The starting design was a helical minibinder of 80 residues, set against a glutaredoxin domain-containing protein from Phlebobranchia. Every structure described here was computed, and every verdict on binding came from a prediction about the interface rather than a measurement.

Target sequence: EAQKYIEELIQKHPVIMFTKVHCPYCYQAKWAFDSINVKYEDVVLTQRPDAGIIQDVLLKMTGARTVPRVFINQKCIGGGSETSALNKQGDLERLVKDAG

Starting binder sequence: HRPTKKERLKAMDELVYIYDKAKKGEMSLETVYRRLLKIVKDQQLSEESLRLVREGRAKKDKAPQKIIIALMEDLHKLKQ

The predicted pose of the binder on its target:
Amino acid sequence: EAQKYIEELIQKHPVIMFTKVHCPYCYQAKWAFDSINVKYEDVVLTQRPDAGIIQDVLLKMTGARTVPRVFINQKCIGGGSETSALNKQGDLERLVKDAG
Amino acid sequence: HRPTKKERLKAMDELVYIYDKAKKGEMSLETVYRRLLKIVKDQQLSEESLRLVREGRAKKDKAPQKIIIALMEDLHKLKQ
Repeated sequence: EAQKYIEELIQKHPVIMFTKVHCPYCYQAKWAFDSINVKYEDVVLTQRPDAGIIQDVLLKMTGARTVPRVFINQKCIGGGSETSALNKQGDLERLVKDAG
Repeated sequence: HRPTKKERLKAMDELVYIYDKAKKGEMSLETVYRRLLKIVKDQQLSEESLRLVREGRAKKDKAPQKIIIALMEDLHKLKQ
């Protein structure tokens, strides 16, 4: 049930990430998308009663339960460092445009 | 005296605020670096954090995103 919910969210939003407040790498990812004027869905897990369940599903789906978990076109691209690296290479904008 | 967890979380919120205002052009570069330096000193952050802020200020770096992330990382590593 939780996995179905998460899969539906990922399908619905071309760019979506799962984050927590006061997380430096989460801001790193958000600021990368801001720099190319791309809108993203932000699922903030902080203080959600189901945060642990969501992170467990993300672990099964992606191999990591850490935040941020960043998805473009239903594919996990990693966390904040990976998102920032793709942005520096110019690939982040390409990945988003391929979505659409 | 040692910064509390509440003070560290407030400092992280201030860093987000500074970034947002600087990005929008609503905070002068002088004010950005003055506030970053104050956070480094008030929160007793690392010498590397201090160096990064001083370097950015001297170079008048208009894109302090990397500096702000580094300060957040330094704040994040402090545990209660």

The binder presented its first and fourth helices to the target. Along helix 1, Leu9, Met12 and Asp13 gathered around the target's loop residue His22, Val16 lay against target Tyr27, Tyr19 met target Trp31, and Lys23 formed a salt bridge with target Asp34. From helix 4, Gln65, Ile68, Ile69, Met72, Glu73 and His76 covered a helical stretch of the target made up of Pro24, Tyr25, Tyr27, Gln28 and Trp31. Binder Lys66 sat near the like charge of target Lys88.

The first step was E73F, and the predicted affinity it conferred far exceeded that of the start. The helix 4 glutamate had rested on target Pro24 and Tyr25, hydrogen bonding to the tyrosine. Phenylalanine gave up that bond but kept both neighbours, while binder Ala63, in a loop, came against target Trp31. Proline and tyrosine rings probably suited an aromatic partner better than a carboxylate, which is costly to withdraw from water. This variant became the working design.

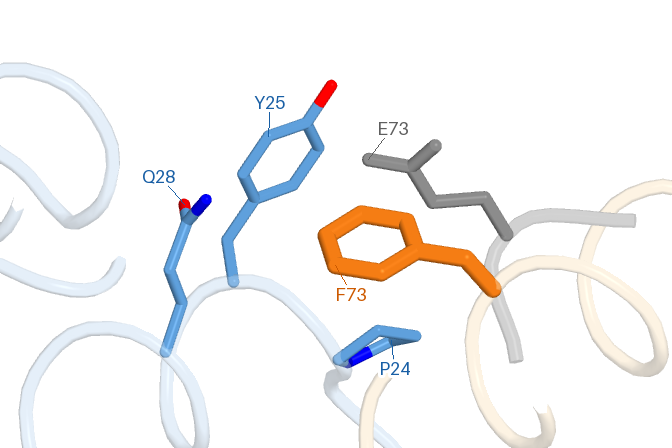
E73F beside target Pro24, Tyr25 and Gln28, with the old side chain in gray, the new one in orange and target residues in blue. Each close-up shows one of several predicted models, with close polar atoms joined by dashes; the description keeps to bonds found in a majority of the models.

Within the binder, K66V and F73Q together greatly decreased the predicted affinity. Lys66, which now leaned on target Trp31, became a valine with no lasting contact, and Gln73 only grazed target Pro24, Tyr25 and Gln28. Binder Tyr19 also lost its hold on target Tyr27 and the Trp31 backbone, although some packing appeared elsewhere. The result fitted a need for a nonpolar ring at position 73, but either mutation could have contributed, and both were dropped.

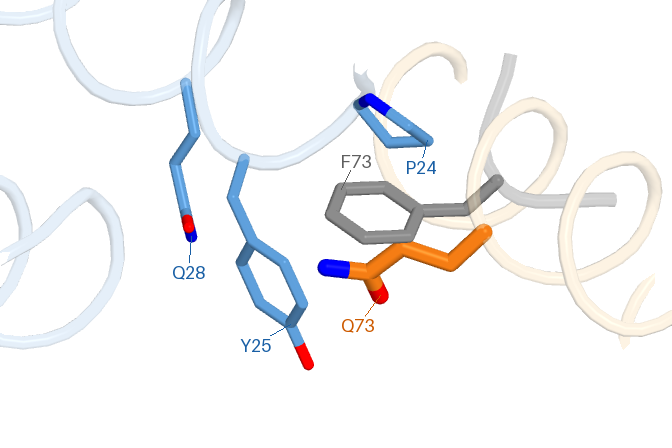
F73Q with target Pro24, Tyr25 and Gln28.

With D13N and Q65M present, the binder's hold was expected to loosen. Asn13 still hydrogen bonded to target His22, as the aspartate had, and Met65 took over the glutamine's place against target Trp31. The visible loss was the contact of binder Ala63 with that tryptophan. A neutral amide may also have been a poorer partner for histidine, though the effects of the two mutations could not be separated.

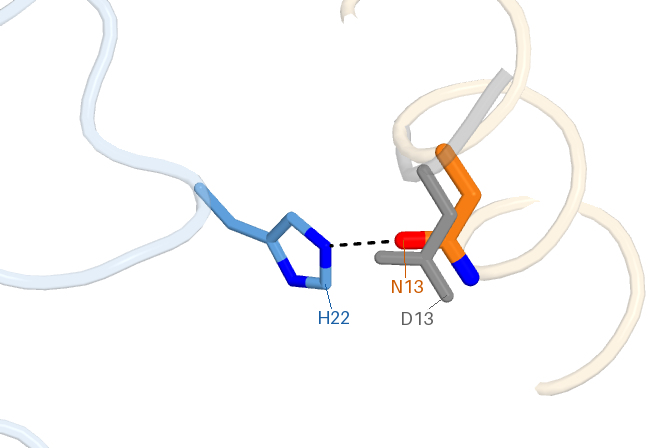
D13N with target His22.

According to the prediction, K23V with K66V made the binder far worse at holding the target. Lys23 had paired with target Asp34 and hydrogen bonded to target Tyr40, while Lys66 had lain against target Trp31. Neither valine kept a steady contact, and the binder adopted a different pose. Losing a long, charged anchor on helix 1 was a plausible cause, although the second valine may have shared the responsibility.

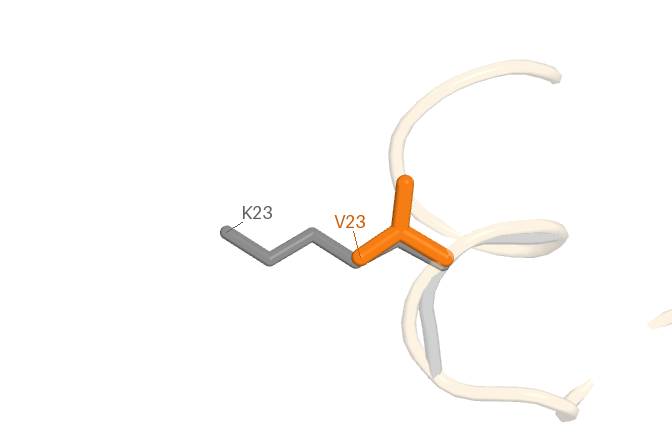
K23V, with the old binder laid onto the new pose and no target residue close enough to draw.

As for the L75I variant, it was predicted to bind about as well as the working design. Although position 75 belonged to helix 4, neither leucine nor its isomer engaged the target consistently, and the leucine stayed.

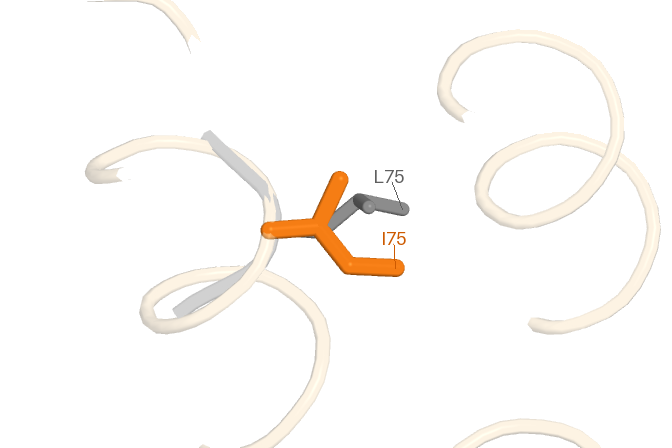
L75I, with no target residue near enough to draw.

Q65I on the binder sent predicted binding far below that of the working design. Isoleucine touched target Trp31 just as glutamine had, but binder Ala63 and Lys66 came away from that residue, and binder Tyr19 lost its hydrogen bond to the tryptophan's backbone. The mutation seemed to preserve its own contact at the expense of those around it.

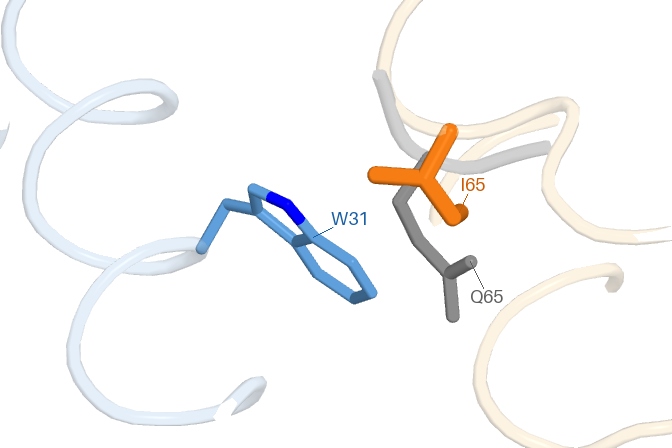
Q65I with target Trp31.

The computed affinity conferred by Q65W trailed that of the working design by a wide margin. The new indole lay against target Trp31, and binder Ala63 again lost its contact there. Methionine, isoleucine and tryptophan had all been accompanied by this loss, suggesting that the polar glutamine allowed a fit beside the loop that hydrophobic replacements did not.

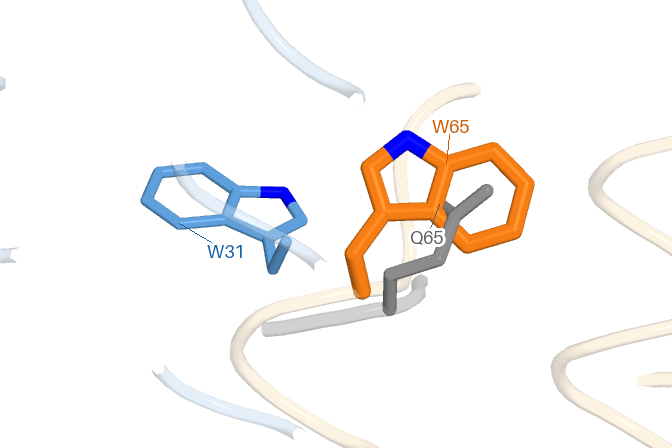
Q65W with target Trp31.

In the next step, V16A and V32I increased the binder's predicted affinity. Ala16 still met target Tyr27, while position 32, on helix 2, had no steady target contact before or after. Binder Met12 gained packing against target Pro24, and binder Phe73 reached target Gln28. The smaller, helix-favoring alanine may have let the surfaces settle closer, though an internal effect of Ile32 could not be excluded. Both mutations joined E73F in the working design.

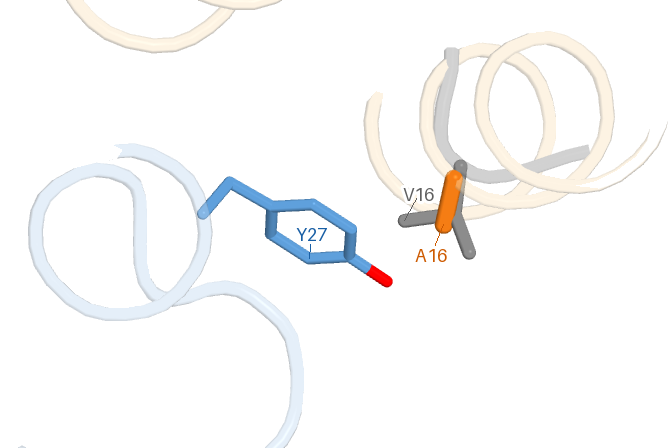
V16A with target Tyr27.

With K66I and H76Y in place, the binder's grip was expected to stay about the same. Ile66 took over the lysine's contact with target Trp31, and Tyr76 covered target Pro24 as histidine had. An aliphatic chain and a flat ring had apparently each been replaced by an adequate equivalent. Neither mutation was carried forward.

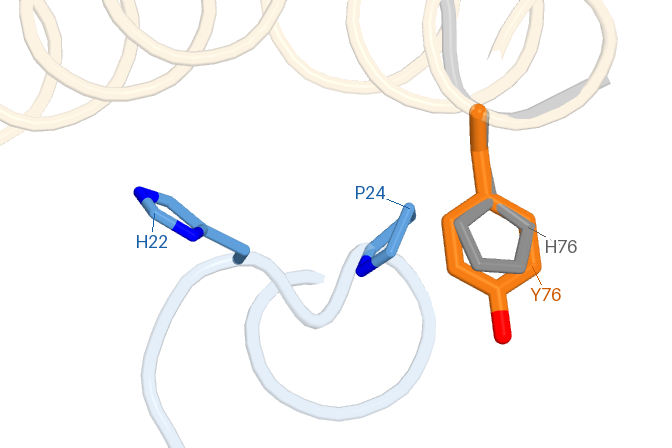
H76Y with target His22 and Pro24.

According to the prediction, K23R and F73Y left the binder worse at holding the target. Arg23 remained beside target Asp34 but lacked the lysine's salt bridge and its hydrogen bond to target Tyr40, so conserving the charge had not conserved the interaction. Tyr73 stayed on target Pro24 and Tyr25 and exchanged packing against target Gln28 for a hydrogen bond. The losses at position 23 offered the readier explanation, but the added hydroxyl was never tested alone.

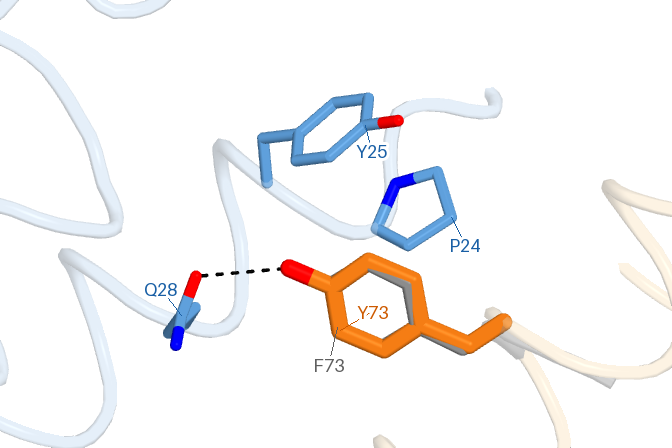
F73Y with target Pro24, Tyr25 and Gln28.

The K77R variant, for its part, bound about the same in the model. Neither lysine nor arginine at this helix 4 position found a stable partner on the target, and the working design kept its lysine.

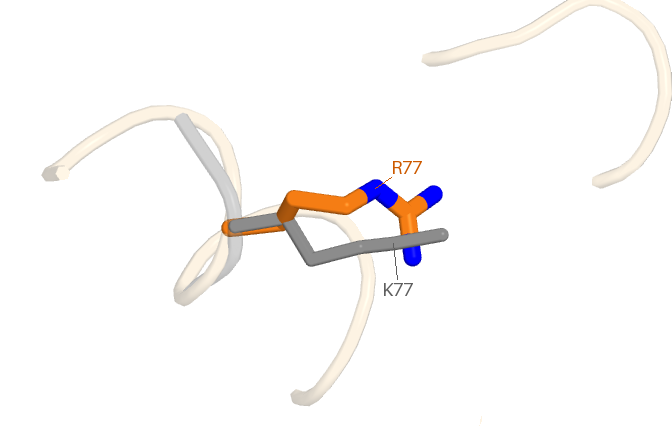
K77R, with no target residue within drawing range.

I18L on the binder left predicted binding level with the working design. This helix 1 position made no persistent contact with the target in either form, so the exchange of similar hydrophobic side chains had little evident bearing on recognition. It was not retained.

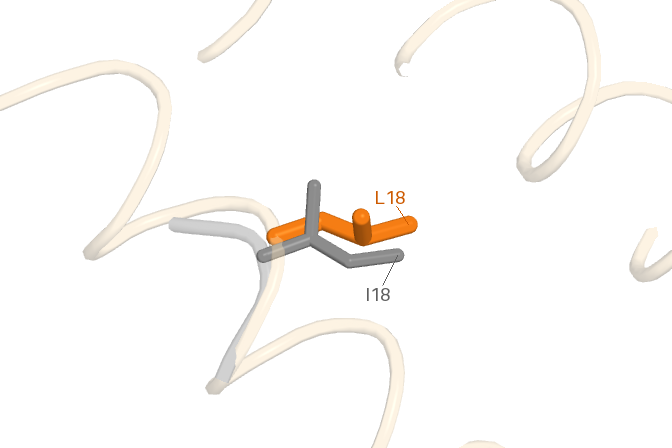
I18L, with no target residue close enough to show.

Q65I was then tried on the design carrying Ala16 and Ile32, and its predicted affinity trailed that of the working design. Isoleucine again replaced glutamine against target Trp31, and binder Ala63 and Lys66 again lost touch with it. The penalty was plain but smaller than before, perhaps because the hydrogen bond from binder Tyr19 to the target backbone survived.

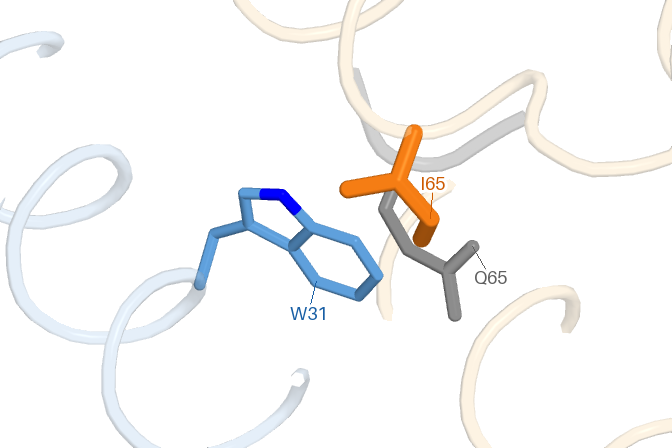
Q65I beside target Trp31.

Made together, D13A and M72G sharply decreased the computed affinity. Asp13 had packed and hydrogen bonded against target His22, and Met72 had spanned target Pro24 and Tyr27. The variant could not be placed reliably on the target, so its contacts were unknown. Removing a polar anchor, emptying a hydrophobic site and putting flexible glycine into a helix could each have played a part.

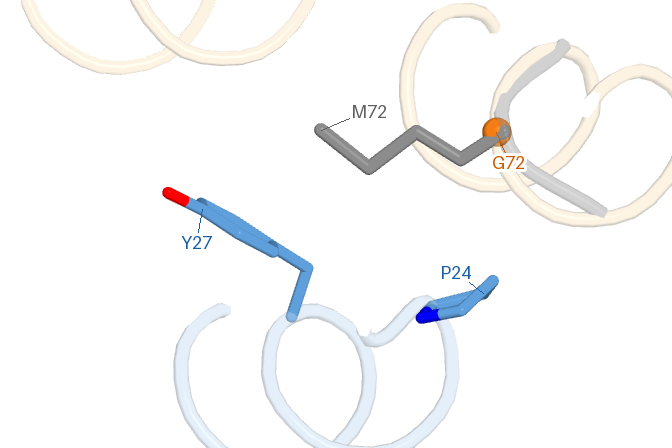
M72G with target Pro24 and Tyr27, the variant laid onto the earlier design's pose.

Once Y19A and I69L were present, the binder's hold was expected to loosen greatly. Tyr19 had rested against target Tyr27 and hydrogen bonded to target Asp34 and the Trp31 backbone, whereas alanine merely touched the tryptophan. Leu69 kept the isoleucine's contact with target Trp31 but traded Tyr27 for Gln28. Binder Lys23 also lost its packing on target Asp34 and its bond to Tyr40, hinting that the binder's tyrosine had supported a wider polar network, though the leucine's share was unresolved.

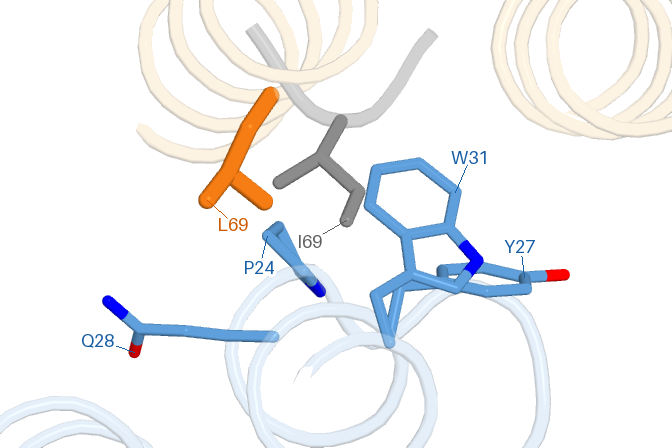
I69L with target Pro24, Tyr27, Gln28 and Trp31.

By the prediction, I69K made the binder much worse at holding the target. Isoleucine had packed against target Tyr27 and Trp31. Lysine left both for target Pro24, and binder Ala16 lost target Tyr27 as well. Since this mutation came alone, it gave direct reason to infer that the aromatic patch suited a compact hydrocarbon and accommodated a charge poorly.

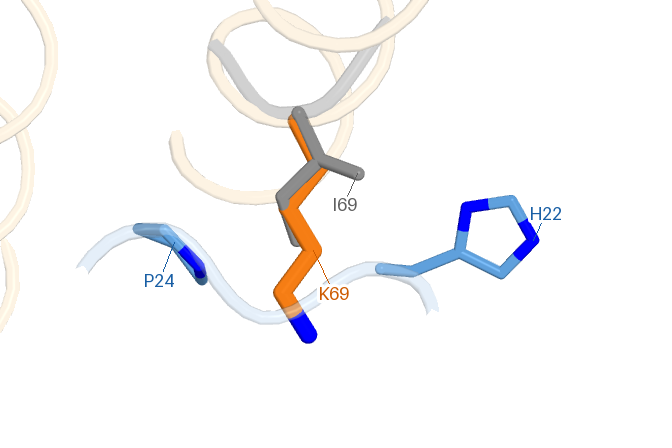
I69K with target His22 and Pro24, the old binder laid onto the new pose.

As for the variant with D13L and K66A, it was modelled to bind far worse. Leu13 still lay against target His22 but could not supply the aspartate's hydrogen bond, while Ala66 kept the lysine's contact with target Trp31. The missing bond was the likelier cause, although shortening the side chain at position 66 may have added to the cost.

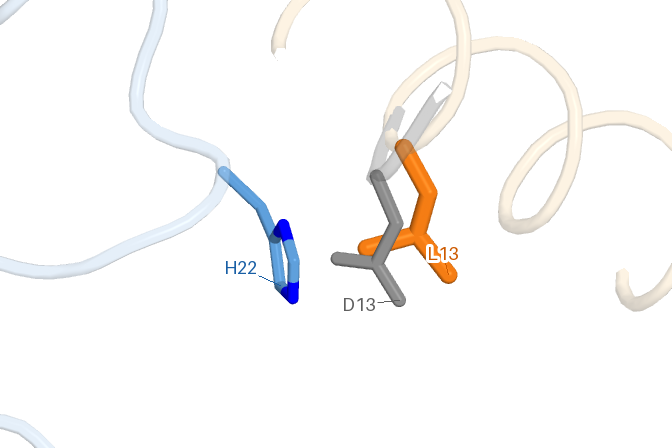
D13L with target His22.

M12Q on the binder left computed binding about flat against the working design. Methionine had reached target His22 and Pro24, whereas glutamine kept only the histidine, from which binder Leu9 now withdrew. These nonpolar contacts seemed to contribute little, and the methionine stayed.

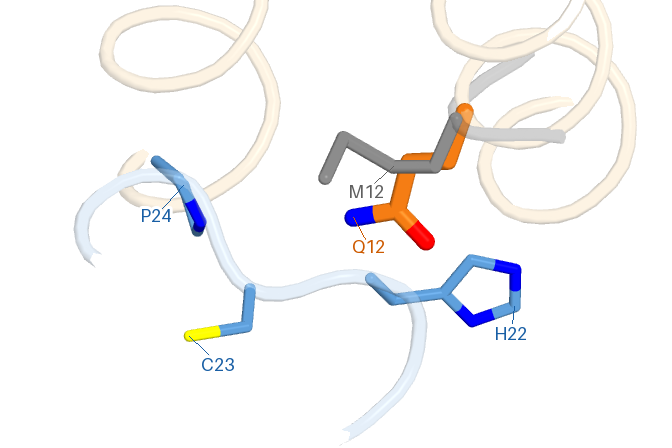
M12Q with target His22, Cys23 and Pro24.

The predicted affinity conferred by L9I and K66H roughly equalled that of the working design. Where leucine had packed against target His22 and lysine against target Trp31, their replacements only brushed those rings, and binder Met12 lost target Pro24. The thinner packing carried no evident cost, suggesting that these contacts were secondary. Neither mutation was kept.

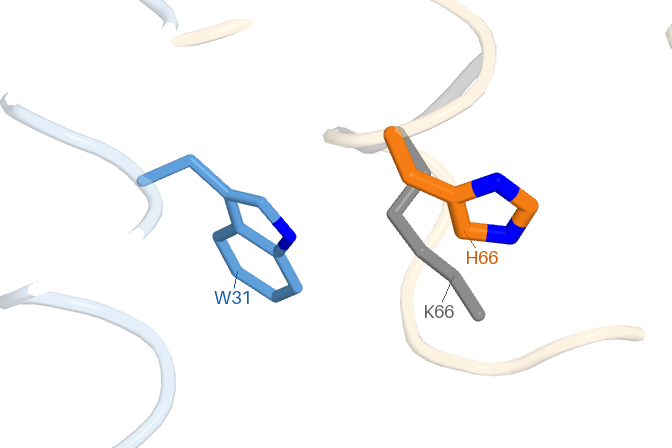
K66H with target Trp31.

The best design overall carried E73F, V16A and V32I. It was predicted to bind far better than the start, and its interface was modelled with confidence.

Final binder sequence: HRPTKKERLKAMDELAYIYDKAKKGEMSLETIYRRLLKIVKDQQLSEESLRLVREGRAKKDKAPQKIIIALMFDLHKLKQ

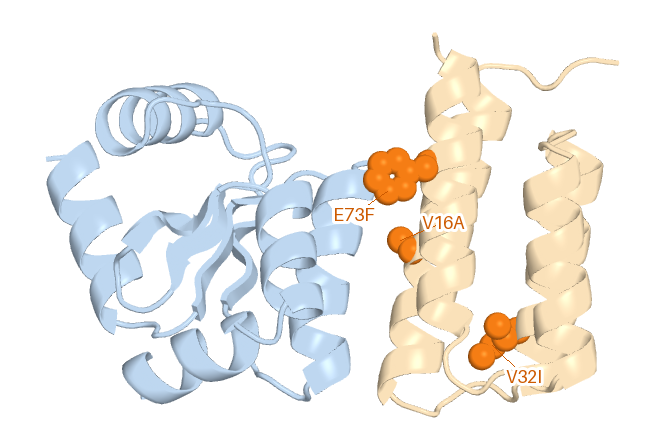
The whole final complex, with the target in pale blue, the binder in pale orange and the side chains from V16A, V32I and E73F as orange spheres.

What the predictions favored against this target was nonpolar cover for its exposed rings, flanked by precise polar contacts. On binder helix 4, that meant phenylalanine at position 73 over target Pro24 and Tyr25, and isoleucine at 69 against target Tyr27 and Trp31, with binder Met72 packed alongside. Position 65 did best as glutamine. On helix 1, the preferred design placed a small alanine at 16 against target Tyr27, aspartate at 13 beside target His22, tyrosine at 19 within reach of target Asp34 and the Trp31 backbone, and lysine at 23 toward target Asp34 and Tyr40. The evidence for these helix 1 residues, and for Met72, came only from paired mutations.

Binder positions 9, 12, 18, 75, 76 and 77 tolerated the replacements tried, and position 66 accepted isoleucine or histidine, although valine and alanine there appeared only in pairs that fared far worse. The predictions argued against lysine at 69, glutamate at 73 and hydrophobic replacements at 65, and against variants that stripped the side chain from 72 or disturbed the hydrogen bonding groups at 13, 19 and 23.